Tuning a minibinder against a Paenibacillus DUF4145 protein

An isoleucine projects from a strand of the target, a DUF4145 domain-containing protein from Paenibacillus, offering a greasy surface to a 69-residue minibinder. All structures and binding outcomes here come from a model, and none is a measurement.

Target: MKLKIITKENYYLPCEQVKALGKLNTASGMIEALTEQTYIDSVKDISLNTSVPDEVKSLFEVSLALHVYGFLCWAFFTIANEQSYKAFECAISYKHNEIMGTNYDKKGTRQLNLNTKIRNLIEQGILKSDQELQYKALRELRNSAFHPSSQSNFGHDQRVLRLVAKVINELFDH

Starting binder: SRPVFEVDPDADNFTLEEVFRMAIDAMRREGMEITDEILRFAADSLQDLAERKGYNFEEALELLRRLAN

This is the structural model for those sequences.
Amino acid sequence: MKLKIITKENYYLPCEQVKALGKLNTASGMIEALTEQTYIDSVKDISLNTSVPDEVKSLFEVSLALHVYGFLCWAFFTIANEQSYKAFECAISYKHNEIMGTNYDKKGTRQLNLNTKIRNLIEQGILKSDQELQYKALRELRNSAFHPSSQSNFGHDQRVLRLVAKVINELFDH
Amino acid sequence: SRPVFEVDPDADNFTLEEVFRMAIDAMRREGMEITDEILRFAADSLQDLAERKGYNFEEALELLRRLAN
Repeated sequence: MKLKIITKENYYLPCEQVKALGKLNTASGMIEALTEQTYIDSVKDISLNTSVPDEVKSLFEVSLALHVYGFLCWAFFTIANEQSYKAFECAISYKHNEIMGTNYDKKGTRQLNLNTKIRNLIEQGILKSDQELQYKALRELRNSAFHPSSQSNFGHDQRVLRLVAKVINELFDH
Repeated sequence: SRPVFEVDPDADNFTLEEVFRMAIDAMRREGMEITDEILRFAADSLQDLAERKGYNFEEALELLRRLAN
């Protein structure tokens, strides 16, 4: 993967990887270049409910911005997903503490792991038991992000951001 | 030549077969050799469209393979 060395001349230009991709226009039958608007549109309908805490909103909104700026710098697509996993974990921890009164084990000495918090929220009816596979998939993606050698070469998959937003909204849909 | 990553919103007015045929035709028009790698890339990139039209990833990929043949 080529690193973009940012200069004044290329600052606002698409990265080489984005320039190699196309958009089908069904009216003309032609392949067009991707634009800034392509990526702005890709995330514009991804939103968090007003009930979501500002701390969680702030983390997630950074992931949306990073994804859109992936147009300029390909690595930002991967970092956007990593940021969204932080927002996901923050949201789980926030809600778990709110419902259970703590994020620590019975002795109060160690933080509960993410899997335990998810399981507790399912047991409390906050997260849906029939969606457990989605929560597990997000946990596995978050765990993979701790191993930076596993970066995605597609780098621009807003589907992860959509899933994270969906789960965060479920946590605070009250 | 640029593999298809995205489609315009009017794609919802066509069948998945029609959209995939248009995509393959457009890529060939640009001189692209349609490899299985390009088909897998298109199936992954257009997965949301495919799902709205009732196709999972494997079904969408198989349709692309058939149309490219």

That isoleucine is target I31, and the binder's V4, A26, M27 and E30 rest against it. The binder's N-terminal loop runs along target G22 to T26, pairing backbone with backbone, while its third helix reaches target F154 and R159. Residues belong to the binder unless marked as the target's. Each mutant is built on and compared with the working design, the best so far.

Mutant F5L+E30Q+D44Y is predicted to lower affinity. In the loop, F5 touches target L21, L34, Y39 and H156, whereas leucine reaches only L21 and H156. On helix 3, Y44 trades a salt bridge with target R159 for packing against target N153 and F154. On helix 2, Q30 adds a hydrogen bond to the backbone of target I31. The lost contacts may outweigh the new ones.

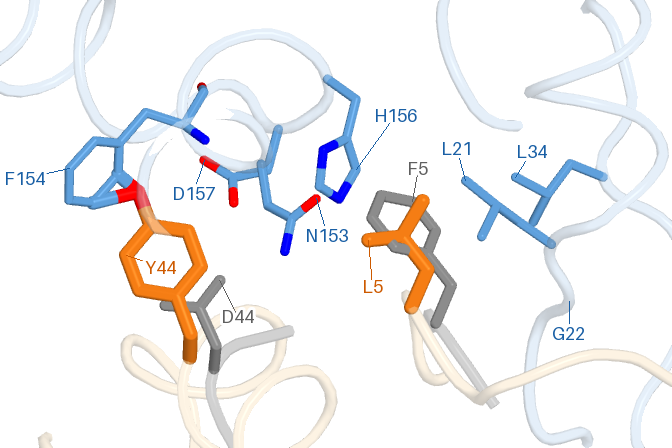
F5L and D44Y near target L21, L34, N153 and F154, with old side chains gray, new ones orange and target residues blue. These views use one predicted model apiece and draw its polar contacts as dashes; the text goes by what most predictions agree on, which may be fewer bonds.

Consider R2W+F5L+D10T. Predicted affinity falls sharply, and the model cannot place the binder reliably. R2 lies against target A20 and L21, where a rigid indole may fit less well than a flexible arginine. Leucine again shrinks position 5, while D10 only grazes target T26.

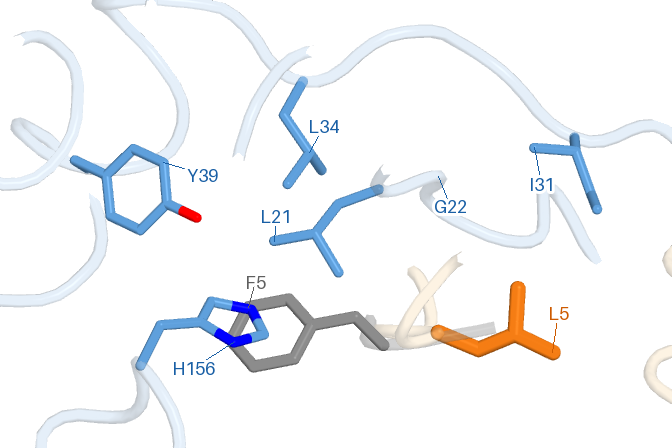
F5L among target L21, L34, Y39 and H156.

The modelled interface of E6K+A26E is likely much worse, with no dependable pose. Lysine puts a positive charge where E6 lies against target K23, and glutamate puts a negative one where A26 meets hydrophobic target I31. Either mismatch could be responsible.

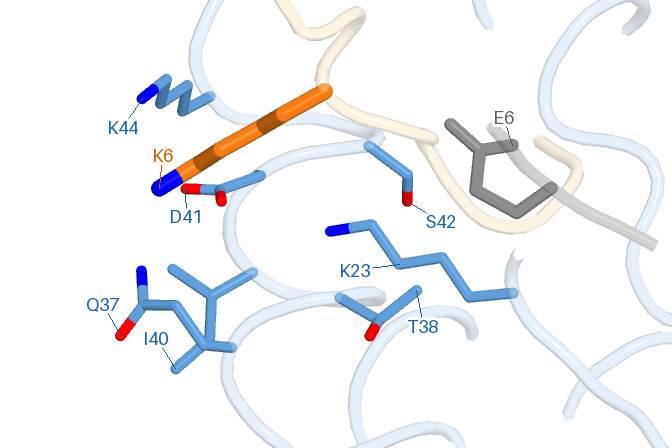
E6K near target K23, overlaid on the earlier design's pose.

With V4A+A11E+F14I, the binder appears in the model to bind far less tightly, and its position is uncertain. V4 spans target L24 and I31, a gap alanine probably underfills. The other mutations alter F14, which leans on target T26, and A11, which hardly reaches it.

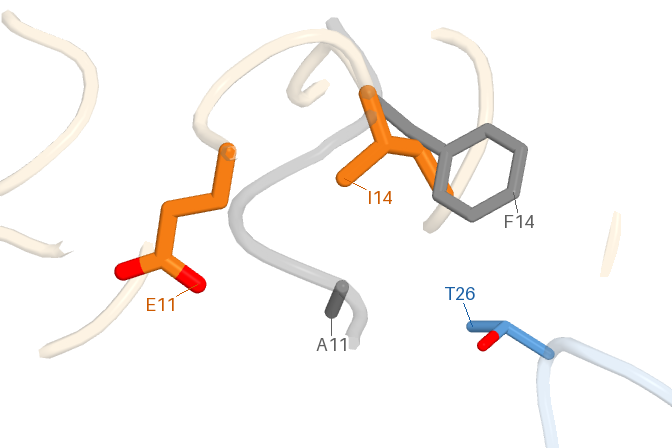
A11E and F14I near target T26, overlaid on the earlier design's pose.

For V4I+F14P, predicted affinity is greatly diminished and no convincing complex emerges. Isoleucine adds just one carbon beside target L24 and I31. Proline removes the ring contacting target T26 and constrains the loop backbone, so this result does not establish that position 4 is short of room.

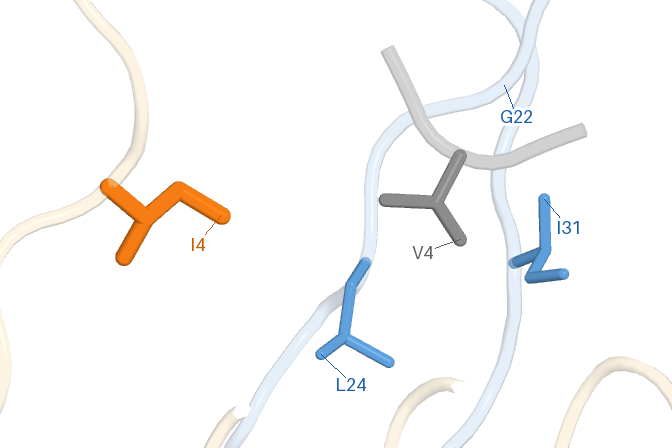
V4I near target L24 and I31, overlaid on the earlier design's pose.

If A23F+Q47E is made, the binder is expected to bind much worse. No reliable pose is found. A23, on helix 2, only brushes target L24 and may lack space for a ring. Q47 hydrogen-bonds to target R159, which should welcome a glutamate, so charge does not explain the loss.

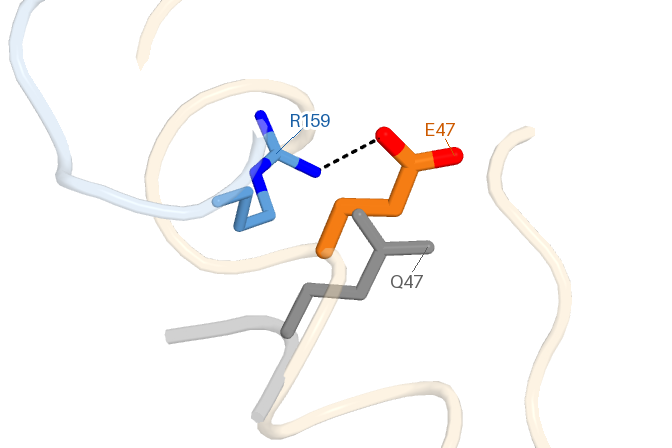
Q47E beside target R159.

Mutant R29Q+E30R is predicted to be strongly affinity-lowering, leaving the binding mode unresolved. R29 hydrogen-bonds to the backbone of target G29, which the shorter glutamine may not reach. Arginine at 30 also reverses the charge of a helix 2 residue lying against target I31.

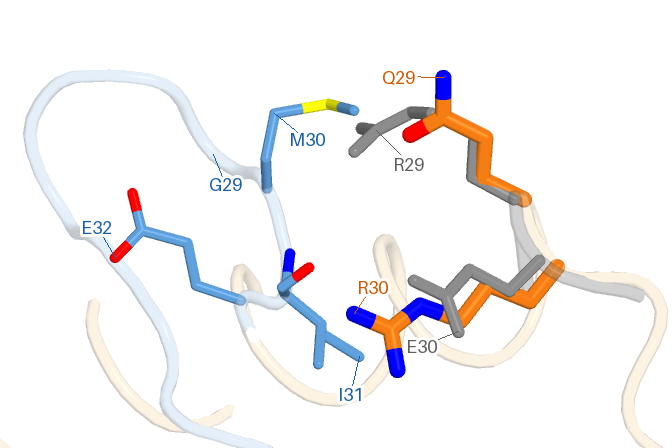
R29Q and E30R near target G29 and I31, overlaid on the earlier design's pose.

Consider R2Q+R29S. Computed affinity drops steeply, and the binder has no settled placement. Two long, positive side chains go at once, one covering target A20 and L21, the other reaching the backbone of target G29. Their separate costs are unknown.

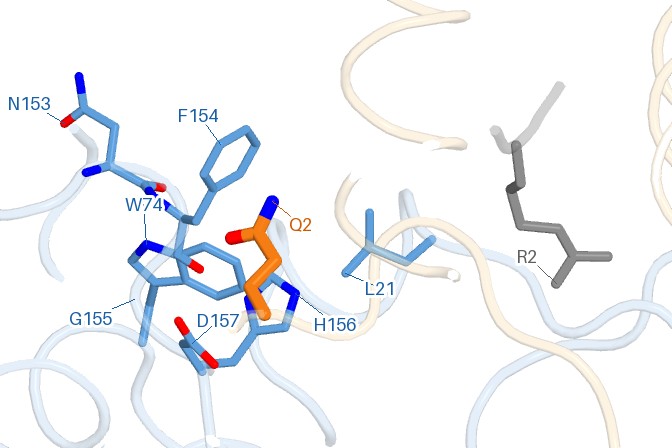
R2Q with target L21, F154 and H156, overlaid on the earlier design's pose.

The predicted interface of R2Y+F5L+R52K is likely far poorer, again without a trustworthy pose. R52K is conservative and alters a residue with no lasting target contact. Suspicion therefore falls on the two loop mutations, which both change the packing around target L21.

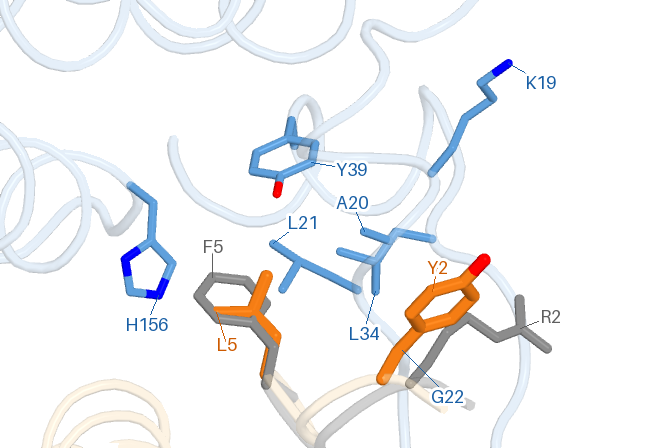
R2Y and F5L near target A20, L21 and L34.

With F5V+E6T+D44S, the binder appears to bind more tightly in the model. V5 gives up target Y39 but keeps target L21, L34 and H156, along with the backbone bond to target G22. T6 still touches target K23 and pairs with target L24, though no longer with G22. Valine and threonine are beta-branched and favor extended backbones, which may suit this pairing.

S44 loses the salt bridge to target R159, while S45 gains a hydrogen bond to target H156 and R2 now reaches target I31. No single mutation can take the credit, and all three enter the working design.

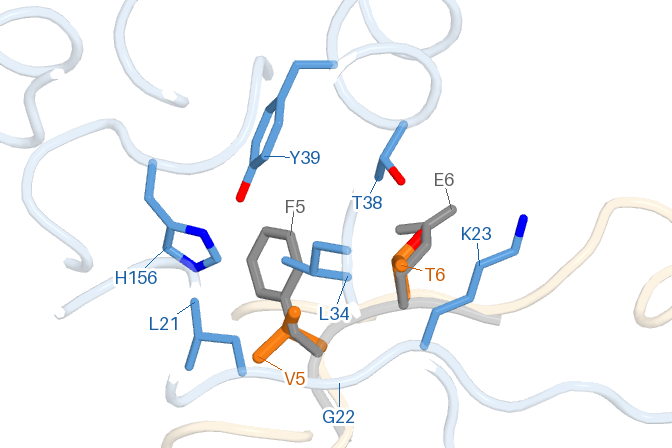
F5V and E6T near target L21, G22, K23 and L34.

For F14W+E30F+E51K, predicted affinity is far below that of the new working design, and the pose is uncertain. E51, on helix 3, forms a salt bridge with target R159, which lysine would repel. Larger aromatic side chains also arrive beside target T26 and I31, and may crowd them.

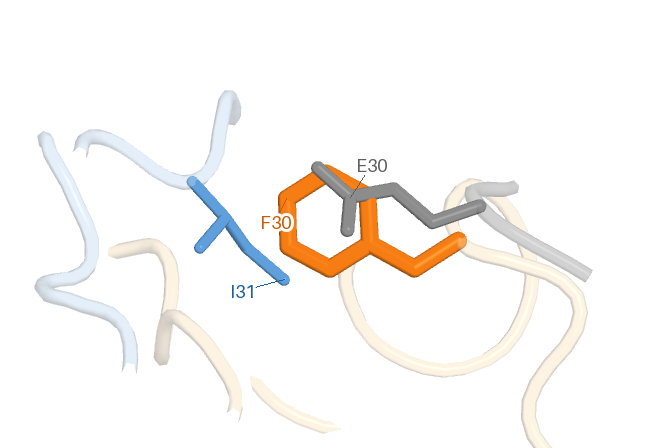
E30F beside target I31, overlaid on the earlier design's pose.

If A26L+M27I+S45H is made, binding is expected to be much worse, with no well-defined complex. Leucine adds bulk where A26 already meets target I31, and histidine replaces the small serine bonded to target H156. Crowding is plausible at both sites. M27 by now scarcely touches target I31.

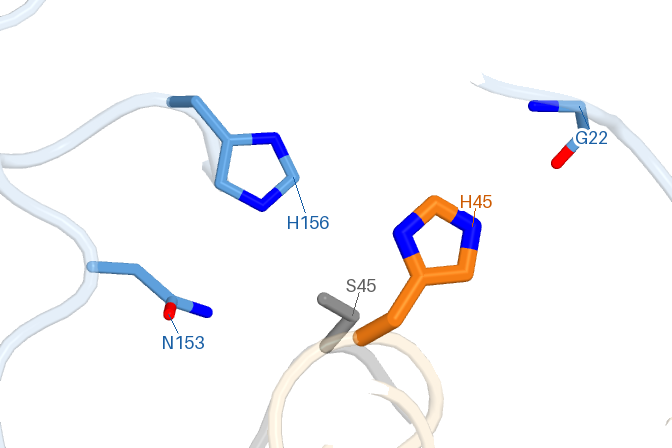
S45H near target N153 and H156, overlaid on the earlier design's pose.

Mutant R2E+D8N is predicted to weaken binding greatly, and the model finds no firm pose. D8 hydrogen-bonds to both the side chain and backbone of target T26, and neutral asparagine may be a weaker acceptor. Glutamate at 2 probably cannot reproduce arginine's bond to the backbone of target I31.

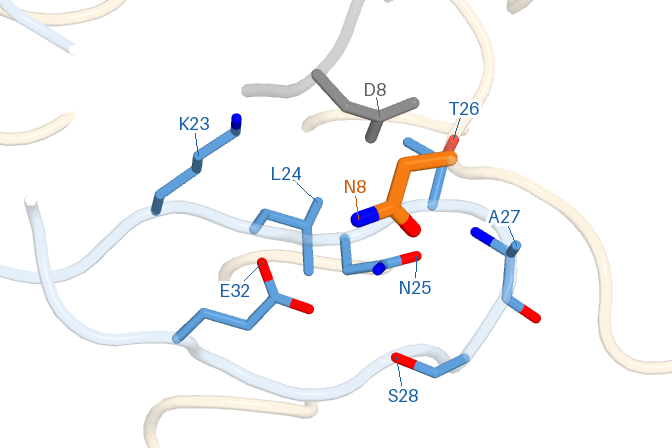
D8N near target N25 and T26, overlaid on the earlier design's pose.

Consider V5L+F41L. Modelled affinity is much lower, although the binder still docks. L5 touches the same target residues as valine, but position 41, on helix 3, leaves target L21 and H156 for target F154. Q47 also loses its packing on target R159, and D48 its bond to target Q158. Removing the ring may unseat this helix, though leucine at 5 could contribute.

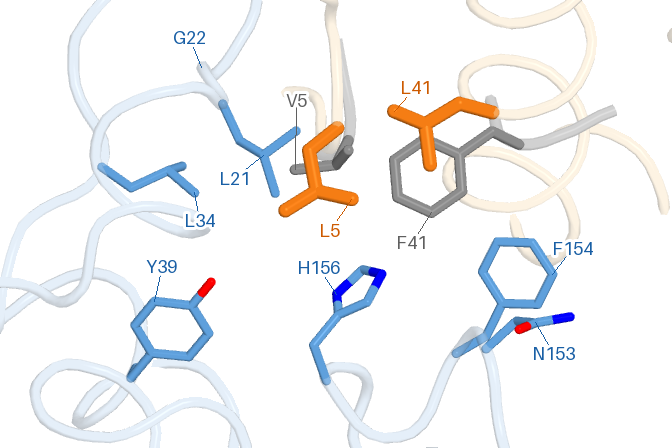
V5L and F41L near target L21, L34, F154 and H156.

The computed interface of E30Y+E51P is likely much worse, with no credible placement. Proline removes the salt bridge to target R159 and probably distorts helix 3. Tyrosine again puts a ring beside target I31, but as before the accompanying loss of E51 obscures its effect.

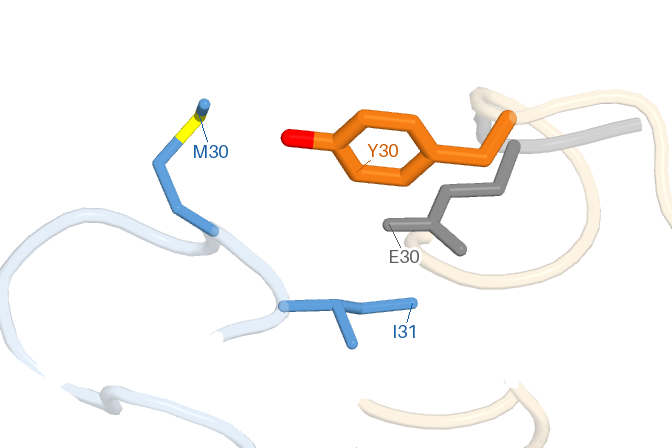
E30Y near target M30 and I31.

With P3I+F14Q, the binder appears to bind more tightly in the prediction. Unlike proline, isoleucine has a backbone NH, and I3 adds a backbone bond to target A20 while keeping the one to target G22. Q14 replaces phenylalanine's packing against target T26 with a hydrogen bond. Either new bond may help, and both mutations join the working design.

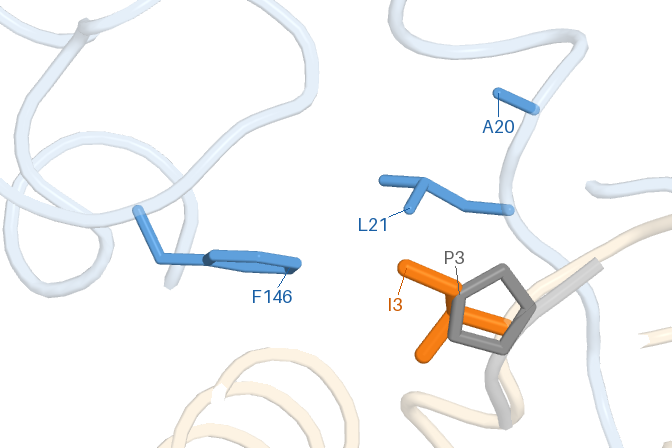
P3I near target A20 and L21.

For D10S+E30Q, predicted affinity is about retained. S10 gains a hydrogen bond to target T26, but D8 stops packing there and Q30 barely reaches target I31. R2 swaps its bond to the backbone of target I31 for bonds to target K19 and L21. The changes seem to cancel, and the working design stays.

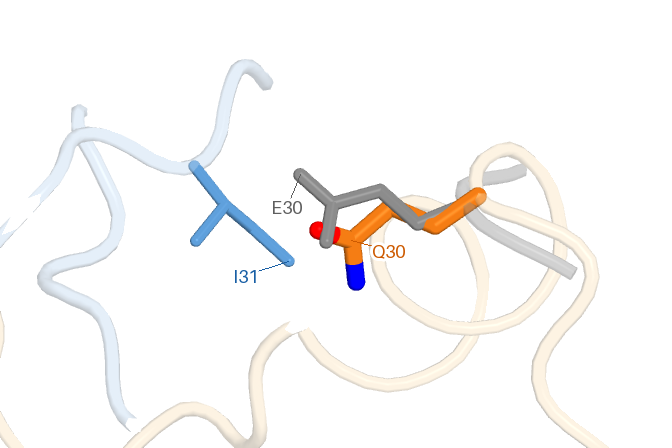
E30Q beside target I31.

If Q14Y+E37D+S44D is made, the binder is expected to bind about equally well. Y14 packs against target T26 in place of a hydrogen bond, suggesting that either kind of contact can serve. D44 brings a negative charge near target D157 without an evident net penalty, and position 37 has no lasting target contact before or after. None of these is kept.

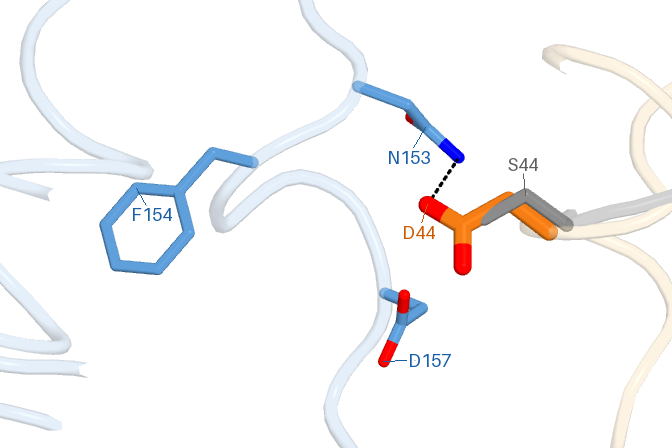
S44D near target N153, F154 and D157.

The best design overall carries P3I+F5V+E6T+F14Q+D44S. It is predicted to bind far better than the starting binder, with a confidently modelled interface.

Final binder: SRIVVTVDPDADNQTLEEVFRMAIDAMRREGMEITDEILRFAASSLQDLAERKGYNFEEALELLRRLAN

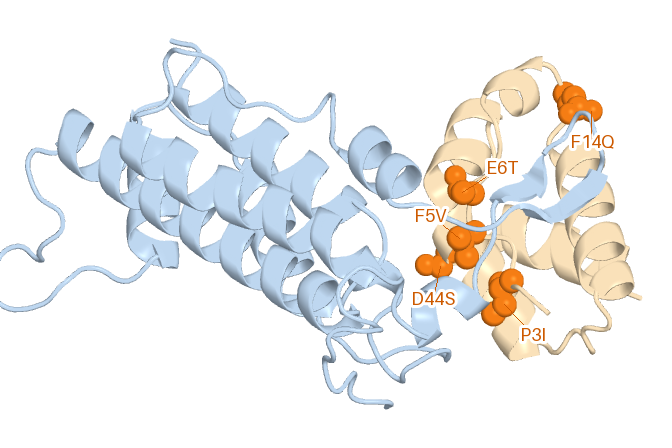
The final complex, with the target pale blue, the binder pale orange and side chains that differ from the start as orange spheres.

Because the mutations come in groups, preferences at single positions are inferences. The predictions favor an extended N-terminal segment whose backbone pairs with target A20, G22 and L24, with isoleucine at 3, valine at 5 and threonine at 6. They favor hydrophobic cover for target L21, L24, I31 and L34, supplied by V4, V5, V7, a small A26 and an aromatic F41. Target T26 is met by hydrogen bonds from D8 and Q14, although tyrosine at 14 appears tolerated. R2 and R29 reach the backbone of target I31 and G29, while acidic D48 and E51 pair with target R159, leaving position 44 free to be serine.

The predictions argue against replacing R2 or E51, placing leucine at 5, putting proline at 14 or within helix 3, and adding bulk at 23, 26, 30 or 45, since every mutant containing such a change is computed to bind worse.